The starting design is an antibody Fv directed at a nucleotidyltransferase domain-containing protein from Chloroflexota, and it cannot be placed on that target with any confidence. All structures and outcomes described here are computed, and none has been tested by experiment.

Target sequence: MTISEETLQSIVQRIVKEFKPQKIILFGSYARGEAKSSSDLDLVIIKDSNLPRTQRYAQVRRLFWGMGIPMDILVYTPQEFERYQSVPGSFTYTVTREGRVLYG

Starting design: VH: QVQLQESGPGLVKPSETLSLTCTVSGYSITLSEYWNWIRQPFGKGLEWMGYIRVDGSTDFNPSLKNRVTISRDTSKNQFSLKLSSVTAADTAVYYCARLRLTGSLDYWGQGTTVTVSS VL: DIQMTQSPSSLSASVGDRVTITCRASQDIDKYLNWYQQKPGKAPKLLIYYTGILESGVPSRFSGSGSGTDYTFTISSLQPEDIATYFCQQGLLMALTFGGGTKLEIK

Backbone model:
């Protein structure tokens, strides 16, 4: 079973409320409208933070503990995301061109 | 469970084209961004050969001098490698692998050995 | 093109030893550095991604650290089943490059 648009909006609103990010970007098969039950929910979250990326990931992952949804979550500061955003062949370049902004 | 499996001839004559297919099960190749071919000569390191993306676009290792083609057949959930004008230096184990969006290769095929010999 | 220089090329250590392998990138790769274990006759297996995050099921004796161009992989207490070749790989650019590998043996 894929995630409905209603469930996706609920996920976004919970991240916004609890984490207060600057931006949330959907990427991958969900962003293309091609998701299937085995698909990862790929989210890039942009948030000012002094924490290492692994701890930022943990803060967001805890919000969805036990949901049974395969999720691939990356949390960047604005500076980290922008550093390679214009470099062809980088991940953040690809996310910028092909992602769907859900918030921000 | 995602599984990748390489298939193709194990012996190829010099100057001919090496042709391999990766069959993916448990996951659609249209759902992940990058599907890769990587090779390893016996006892040596890993060499990235190229990828094909969900939109059919490709990129290749420039060291292979434009000898590489990667294509896909989404109806069979397969992607394929062709390496033209092979020599003994192309003898290696060939792997297909999925690149996770975080830049790591999380699923690999078991590998298939290709020998280039007369 | 990002070149990865891995050292040492081979290493012999005793069970229980702390083992350290290094990887240097030709440019800053912003912690997009992964580590793989390859046992003889098998495909590589992802151990560590993004410098220091352990893949699910990987024992805690494995760790990674680093930033910029310099990265380190550590086995805190070598076990017999850790005999393998280890590779680093940059994941900053999707045109992937690998270190030359480190063959680890038990003496």
């Amino acid at each position: 079973m894929t995630i409905s648009e209603e469930t996706l909006q609920s996920i976004v609103q919970r991240i916004v409320k609890e984490f207060k990010p600057q931006k949330i970007i959907l990427f991958g098969s969900y962003a293309r409208g091609e998701a299937k039950s085995s698909s990862d929910l790929d989210l890039v979250i942009i948030k000012d933070s002094n924490l290492p990326r692994t701890q930022r990931y943990a803060q967001v992952r805890r919000l969805f503990w036990g949901m049974g949804i395969p999720m691939d979550i990356l949390v960047y500061t604005p500076q980290e995301f922008e550093r390679y955003q214009s470099v062809p062949g980088s991940f953040t370049y690809t996310v910028t061109r092909e992602g769907r902004v859900l918030y921000g | 469970q995602v599984q990748l499996q390489e298939s193709g001839p194990g012996l190829v004559k010099p100057s001919e084209t090496l042709s391999l297919t990766c069959t993916v099960s448990g996951y659609s190749i249209t759902l992940s961004e990058y599907w890769n071919w990587i090779r390893q000569p016996f006892g040596k390191g890993l060499e990235w050969m190229g990828y094909i993306r969900v939109d059919g676009s490709t990129d290749f290792n420039p060291s292979l001098k434009n000898r590489v083609t990667i294509s896909r057949d989404t109806s069979k959930n397969q992607f394929s490698l062709k390496l033209s004008s092979v020599t003994a230096a192309d003898t290696a184990v060939y792997y297909c692998a999925r690149l996770r969006l975080t830049g790591s290769l999380d699923y690999w095929g078991q590998g298939t050995t290709v020998t280039v010999s007369s | 093109d990002i070149q990865m220089t891995q050292s040492p090329s081979s290493l012999s250590a005793s069970v229980g030893d702390r083992v350290t392998i290094t990887c240097r990138a030709s440019q800053d790769i912003d912690k997009y550095l992964n580590w793989y274990q390859q046992k003889p006759g098998k495909a590589p297996k992802l151990l560590i991604y993004y410098t220091g995050i352990l893949e699910s099921g990987v024992p805690s004796r494995f760790s990674g650290s680093g930033s910029g161009t310099d990265y380190t992989f550590t086995i805190s207490s070598l076990q017999p089943e850790d005999i393998a070749t280890y590779f680093c790989q940059q994941g900053l650019l999707m045109a992937l490059t690998f270190g030359g590998g480190t063959k680890l043996e038990i003496k």

Numbering runs sequentially along each chain and follows no antibody scheme. Binder residues carry the label VH or VL, and residues without a chain label belong to the target.

The first mutant combines VL K31E in CDR-L1 with VL L92F in CDR-L3, and the modelled interaction gets stronger. The Fv now adopts a defined pose, in which VL Glu31 lies against target Arg53 and forms a salt bridge with it, while VL Phe92 rests on Tyr84. A lysine would presumably be repelled by that arginine, and a phenyl ring offers the tyrosine a broad, flat surface. This mutant cannot separate the two effects, and both changes are carried forward in what becomes the current lead.

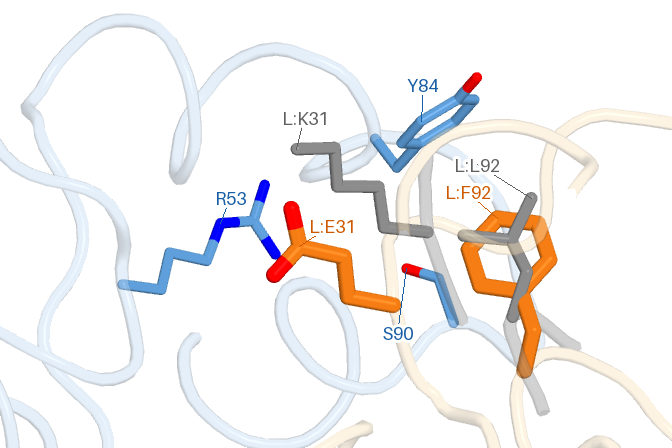
VL K31E and VL L92F are shown with target Arg53, Tyr84 and Ser90, with old side chains in gray, new ones in orange and target residues in blue. Only one of the repeated predictions is pictured each time, with dashes for its possible hydrogen bonds; the discussion ignores those that don't recur across predictions.

VL G52Y, in CDR-L2, is predicted to be harmless but to bring no real gain. The glycine only grazes Thr54, whereas the tyrosine lies against both Arg53 and Thr54, and VL Phe92 picks up a contact with Ser90. Added contact evidently need not improve an interface, and the glycine stays.

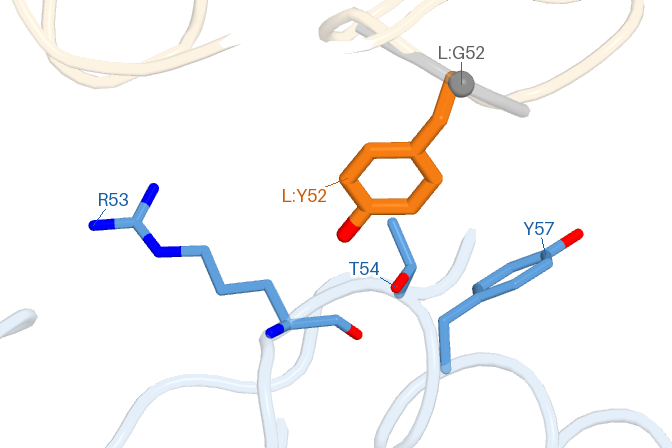
VL G52Y is shown beside target Arg53, Thr54 and Tyr57.

In CDR-H1, the change VH E33Y is expected to help. The glutamate forms a salt bridge with Arg32 but also sits close to the like charge of Glu98. The tyrosine gives up that bridge and hydrogen bonds to Asp40. A neutral hydrogen-bond donor probably suits these acidic neighbours better than another carboxylate does, and this mutant becomes the current lead.

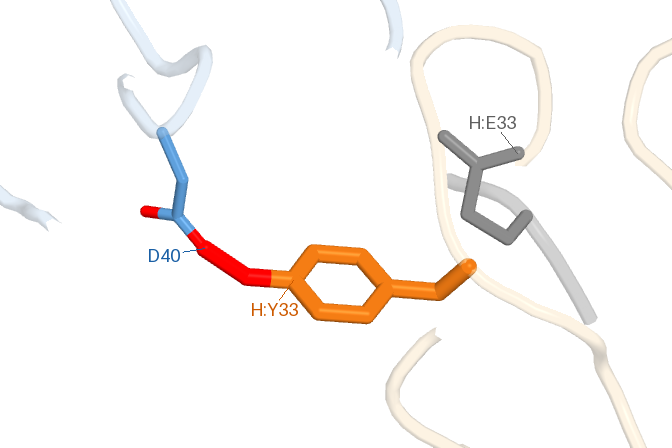
VH E33Y is shown with target Asp40, with the old binder laid onto the new pose.

With VL Y49E, a framework change, the modelled interaction gets much weaker. The tyrosine makes only glancing contact with Tyr57, yet with glutamate in its place the Fv has no reliable pose. So small a contact does not explain the loss. The ring may support the neighbouring loops, or a charge may be poorly tolerated here, and the tyrosine is retained.

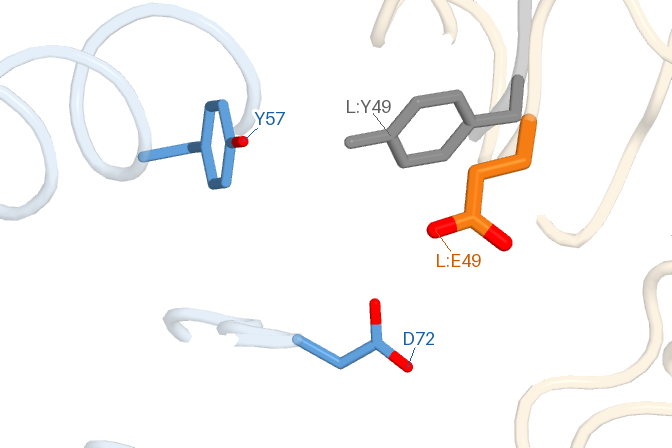
VL Y49E is shown with target Tyr57 and Asp72.

VL F92L restores the original leucine and is predicted to be harmful. Either side chain lies against Tyr84, but the surroundings shift. VL Asp28 exchanges its side-chain hydrogen bond to Tyr84 for a backbone one and settles against Arg83, VL Asp30 gains a salt bridge with Arg83, and VL Tyr50 loses its hydrogen bond to Tyr76. The reversion indicates that the phenylalanine contributes in its own right, perhaps by seating the light chain better, and it stays.

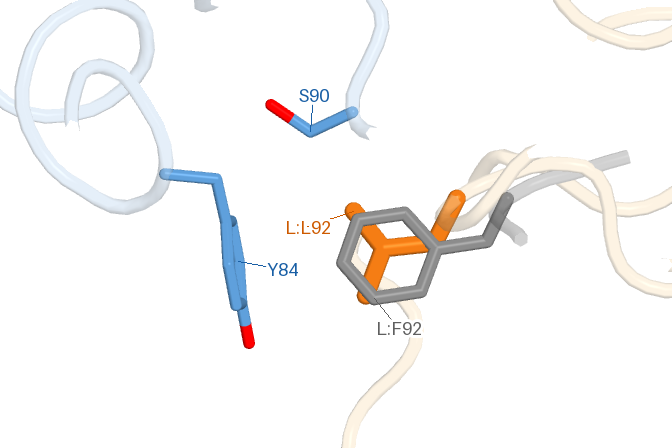
VL F92L is shown next to target Tyr84 and Ser90.

The CDR-L1 change VL D28Y is expected to hurt badly. The aspartate forms a salt bridge with Arg83 and a hydrogen bond to Tyr84, whereas the tyrosine merely brushes Tyr84. The bond from VL Tyr50 to Tyr76 also goes, and new contacts of VH Ser32 with Ser29 and VL Leu93 with Ser90 do not compensate. The site appears to need a compact carboxylate, which the current lead keeps.

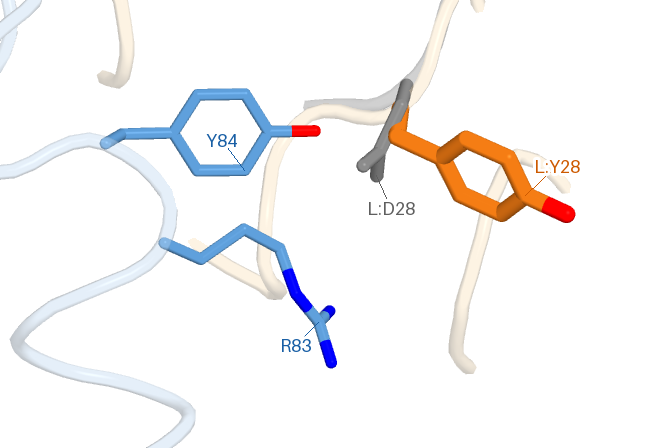
VL D28Y is shown with target Arg83 and Tyr84.

VH Y33F removes only the tyrosine hydroxyl, and the modelled interaction gets weaker. Phenylalanine cannot form the hydrogen bond to Asp40 and is left scarcely in contact with it. This points to the hydroxyl as a working part of the side chain, and the change is dropped.

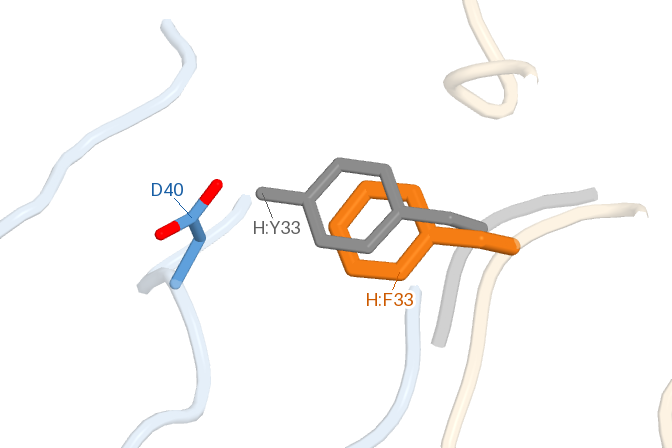
VH Y33F is shown beside target Asp40.

At the same position, VH Y33T is predicted to be harmful as well. Threonine has a hydroxyl but makes no lasting contact with the target, probably because it is too short to reach Asp40. Elsewhere, VL Asp28 gains packing against Tyr84 and VL Tyr50 loses its bond to Tyr76. VH Tyr33, which supplies both a donor and the reach to use it, remains in place.

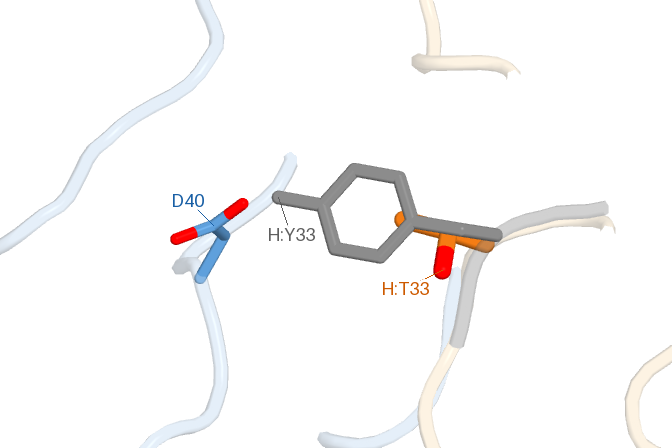
VH Y33T is shown with target Asp40.

In CDR-H3, VH T102Q is predicted to be helpful. The threonine rests against Leu74 and Phe91, and the glutamine preserves that packing while adding a hydrogen bond to Asp72. Its longer side chain seems well matched to the border of a hydrophobic patch, where methylene groups can cover nonpolar surface and the amide can reach an acid. The mutant becomes the current lead.

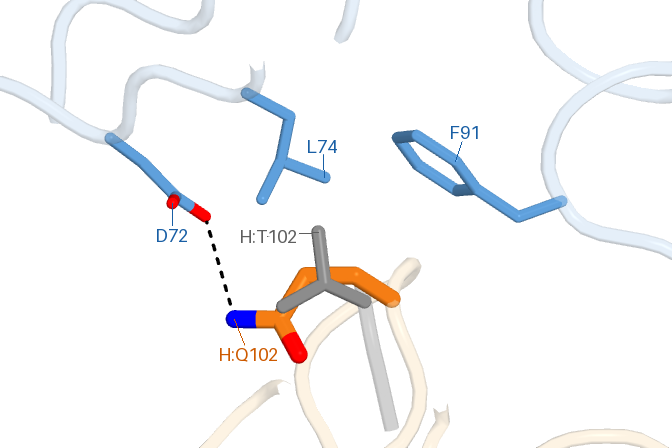
VH T102Q is shown among target Asp72, Leu74 and Phe91.

When VH S32E is paired with VL E55Q, the modelled interaction gets stronger. The serine only skims Ser29 and Arg32, whereas VH Glu32 lies against Ser29 and hydrogen bonds to its side chain and backbone, despite the like charge of nearby Asp42. VH Arg100 also gains salt bridges with Asp40 and Asp72. VL position 55 has no persistent target contact with either residue, so the contacts suggest a larger role for the VH change, although neither is tested alone. Both pass into the current lead.

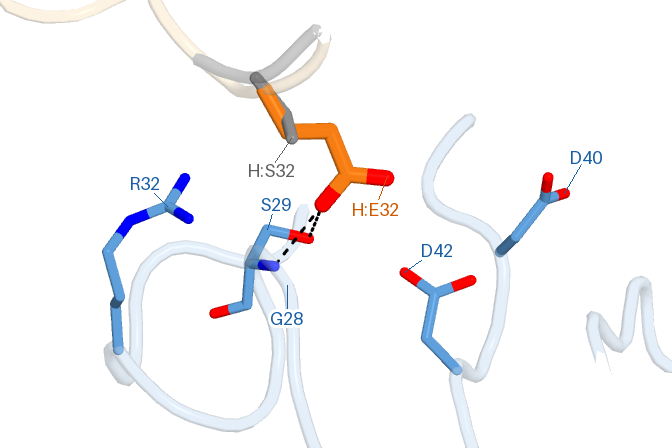
VH S32E is shown with target Gly28, Ser29, Arg32, Asp40 and Asp42.

The mutant carrying VL D30Y and VL I53F is predicted to be very harmful to the interaction. VL Tyr30 keeps the backbone hydrogen bond to Arg53, spreads over Arg53, Glu80, Arg83 and Tyr84, and hydrogen bonds to Arg83, but the aspartate's salt bridge with Arg53 is gone. VL Asp28 loses its bonds to Arg83 and Tyr84, and VL Glu31 its packing against Arg53. VL Phe53 adds Thr54 to the existing contact with Tyr57, CDR-H3 gains some packing, and VH Asp55 comes near the like-charged Glu98. The extra surface seems a poor trade for the lost charge pairs, and neither change is kept.

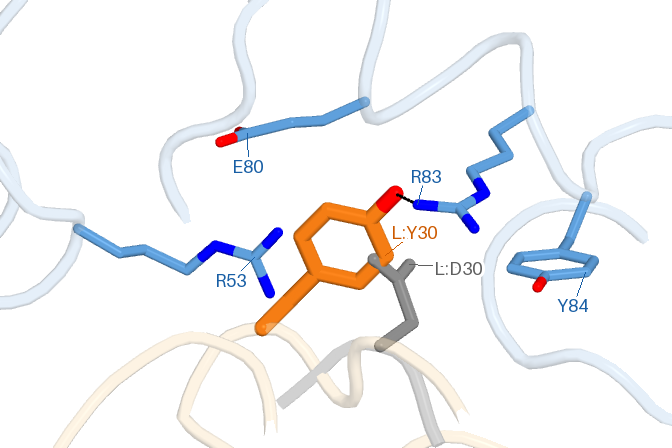
VL D30Y is shown with target Arg53, Glu80, Arg83 and Tyr84.

Together, VH E32S and VH R100S make the modelled interaction much weaker. VH Ser32 loses the hydrogen bonds to Ser29 and only brushes that region. VH Ser100 has no stable target contact in place of the arginine's salt bridges with Asp40 and Asp72, and VH Leu101 comes away from Phe91. The loss exceeds the earlier gain that came with VH Glu32, which suggests that the arginine matters too, although its share is not isolated. The current lead stands.

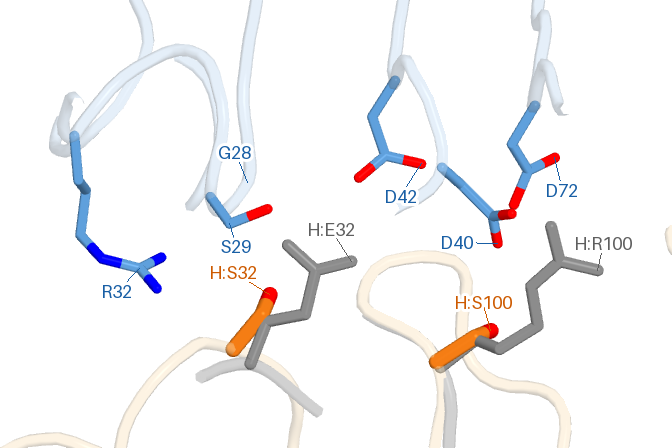
VH E32S and VH R100S are shown with target Gly28, Ser29, Arg32, Asp40, Asp42 and Asp72.

VH L31D, in CDR-H1, is expected to hurt. The leucine lies along Glu34 and Lys36 while its backbone hydrogen bonds to Arg32. Aspartate retains only the contact with Lys36, without forming a salt bridge, and VL Leu93 loses touch with Gly89. A nonpolar side chain probably fits the aliphatic stems of these charged residues better, and the leucine stays.

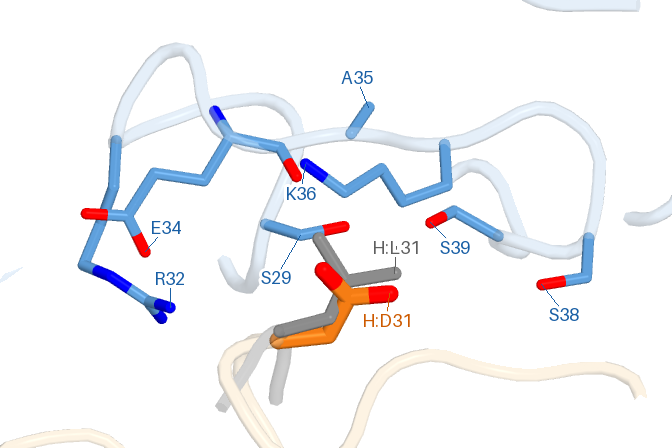
VH L31D is shown with nearby target residues, including Arg32, Glu34 and Lys36.

With VL D30Y on its own, the modelled interaction gets far weaker. The tyrosine retains the backbone bond to Arg53, lies against Arg83 and Tyr84, and hydrogen bonds to the latter, while VL Tyr32 and VL Phe92 gain packing. Once again, however, the salt bridge to Arg53 disappears and VL Asp28 is parted from Arg83 and Tyr84. This change therefore suffices for a large predicted loss without VL I53F, plausibly because it both removes a charge and crowds a neighbour. It is discarded.

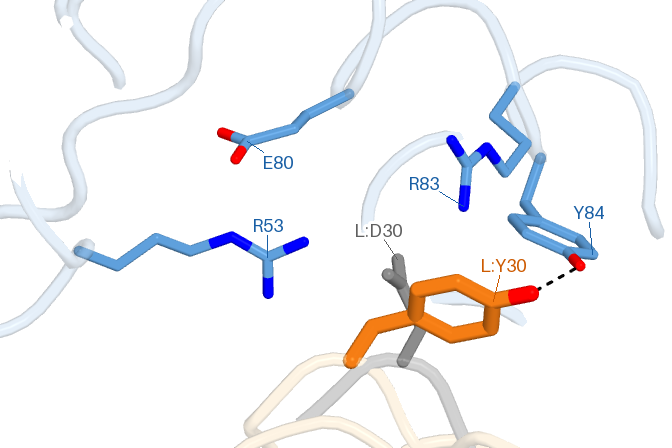
The single change VL D30Y is shown among target Arg53, Glu80, Arg83 and Tyr84.

The combination of VL D30T and VL E31W is expected to hurt severely. It removes both carboxylates that pair with Arg53, and the Fv can no longer be placed with confidence. Lost charge complementarity is a likely cause, though the bulk of tryptophan may add to it. Both acidic residues are retained.

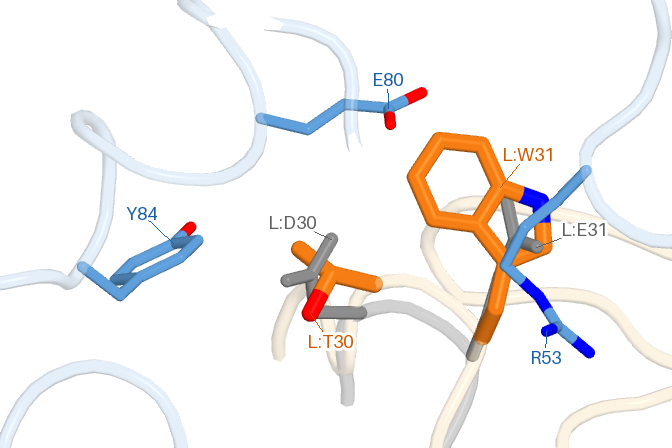
VL D30T and VL E31W are shown with target Arg53, Glu80 and Tyr84.

VH G26A together with VL I53M is predicted to be harmful. The alanine, like the glycine, hardly meets Ser38. The methionine keeps the isoleucine's contact with Tyr57 and adds Thr54, while VL Leu93 loses its contact with Gly89. These small differences do not clearly explain the result or assign it to either change, and neither is adopted.

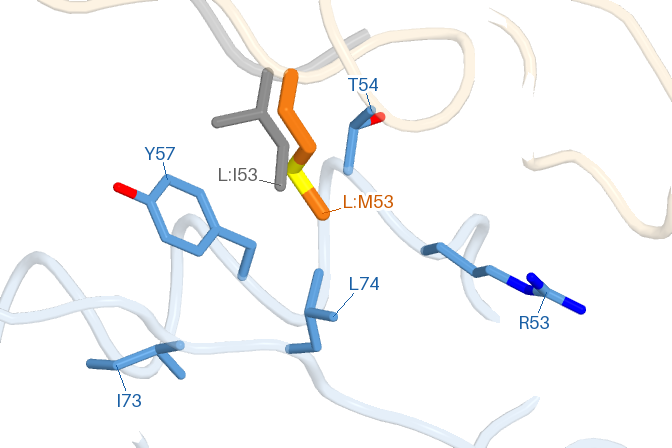
VL I53M is shown with target Arg53, Thr54, Tyr57, Ile73 and Leu74.

VL G52R makes the modelled interaction much weaker. The arginine lies against Thr54, which the glycine only grazes, but VL Glu31 loses its salt bridge with Arg53 and VH Gln102 its packing against Leu74. Since tyrosine is tolerated here, size alone is an unlikely cause. More probably, a positive charge near Arg53 disturbs that residue's pairing with CDR-L1. The glycine is kept.

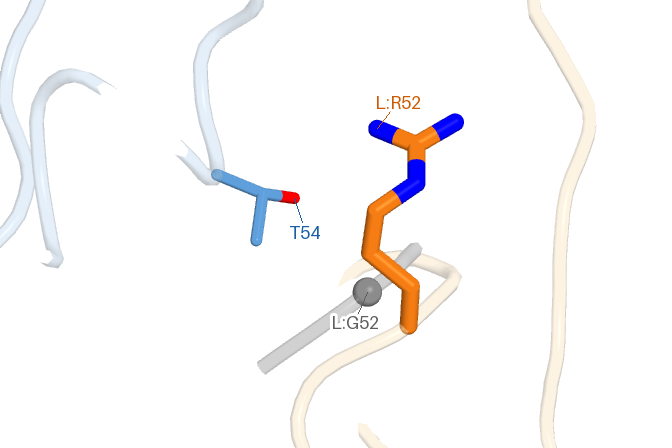
VL G52R is shown beside target Thr54.

The best design overall is thus the lead carrying VH S32E, E33Y and T102Q with VL K31E, E55Q and L92F. Its modelled interaction is far stronger than that of the starting design, and its interface is predicted with confidence.

Final design: VH: QVQLQESGPGLVKPSETLSLTCTVSGYSITLEYYWNWIRQPFGKGLEWMGYIRVDGSTDFNPSLKNRVTISRDTSKNQFSLKLSSVTAADTAVYYCARLRLQGSLDYWGQGTTVTVSS VL: DIQMTQSPSSLSASVGDRVTITCRASQDIDEYLNWYQQKPGKAPKLLIYYTGILQSGVPSRFSGSGSGTDYTFTISSLQPEDIATYFCQQGFLMALTFGGGTKLEIK

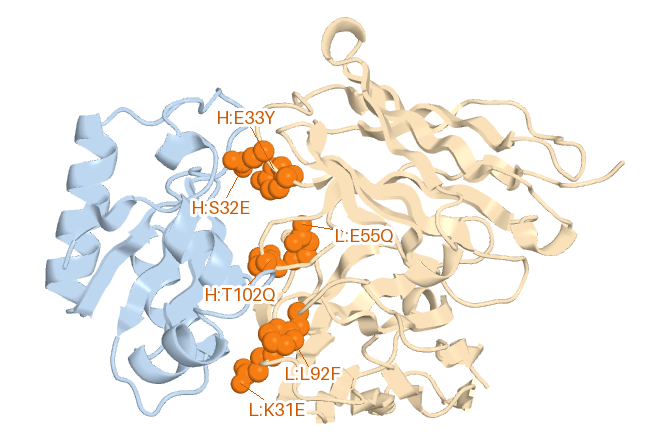
The whole final complex is shown with the target in pale blue, the binder in pale orange and the side chains that differ from the start as orange spheres.

Against this target, the predictions favor a binder that matches a basic patch and an acidic patch while covering the hydrophobic surface nearby. The basic patch calls for carboxylates in CDR-L1, with VL Asp28 engaging Arg83 and Tyr84, and VL Asp30 and VL Glu31 pairing with Arg53. Aromatic residues support them: VL Phe92 rests on Tyr84, and VL Tyr32 and VL Tyr50 hydrogen bond to Tyr76. The acidic patch favors a positive charge at VH Arg100, for Asp40 and Asp72, and a long hydrogen-bond donor at VH Tyr33, for Asp40. Alongside these, VH Glu32 accepts hydrogen bonds from Ser29 and VH Leu31 supplies nonpolar packing. VH Leu101 covers Phe27, Phe91 and Thr94, and VH Gln102 covers Leu74 and Phe91, although its hydrogen bond to Asp72 does not persist in the final model.

The predictions disfavor replacing the CDR-L1 acids with bulky aromatics, placing a positive charge at VL position 52, and putting an acid in place of VH Leu31 or VL Tyr49. They also argue against shortening VH Tyr33 or removing its hydroxyl. A larger side chain that touches more of the target is not expected to help when it costs the salt bridges to Arg53 and Arg83.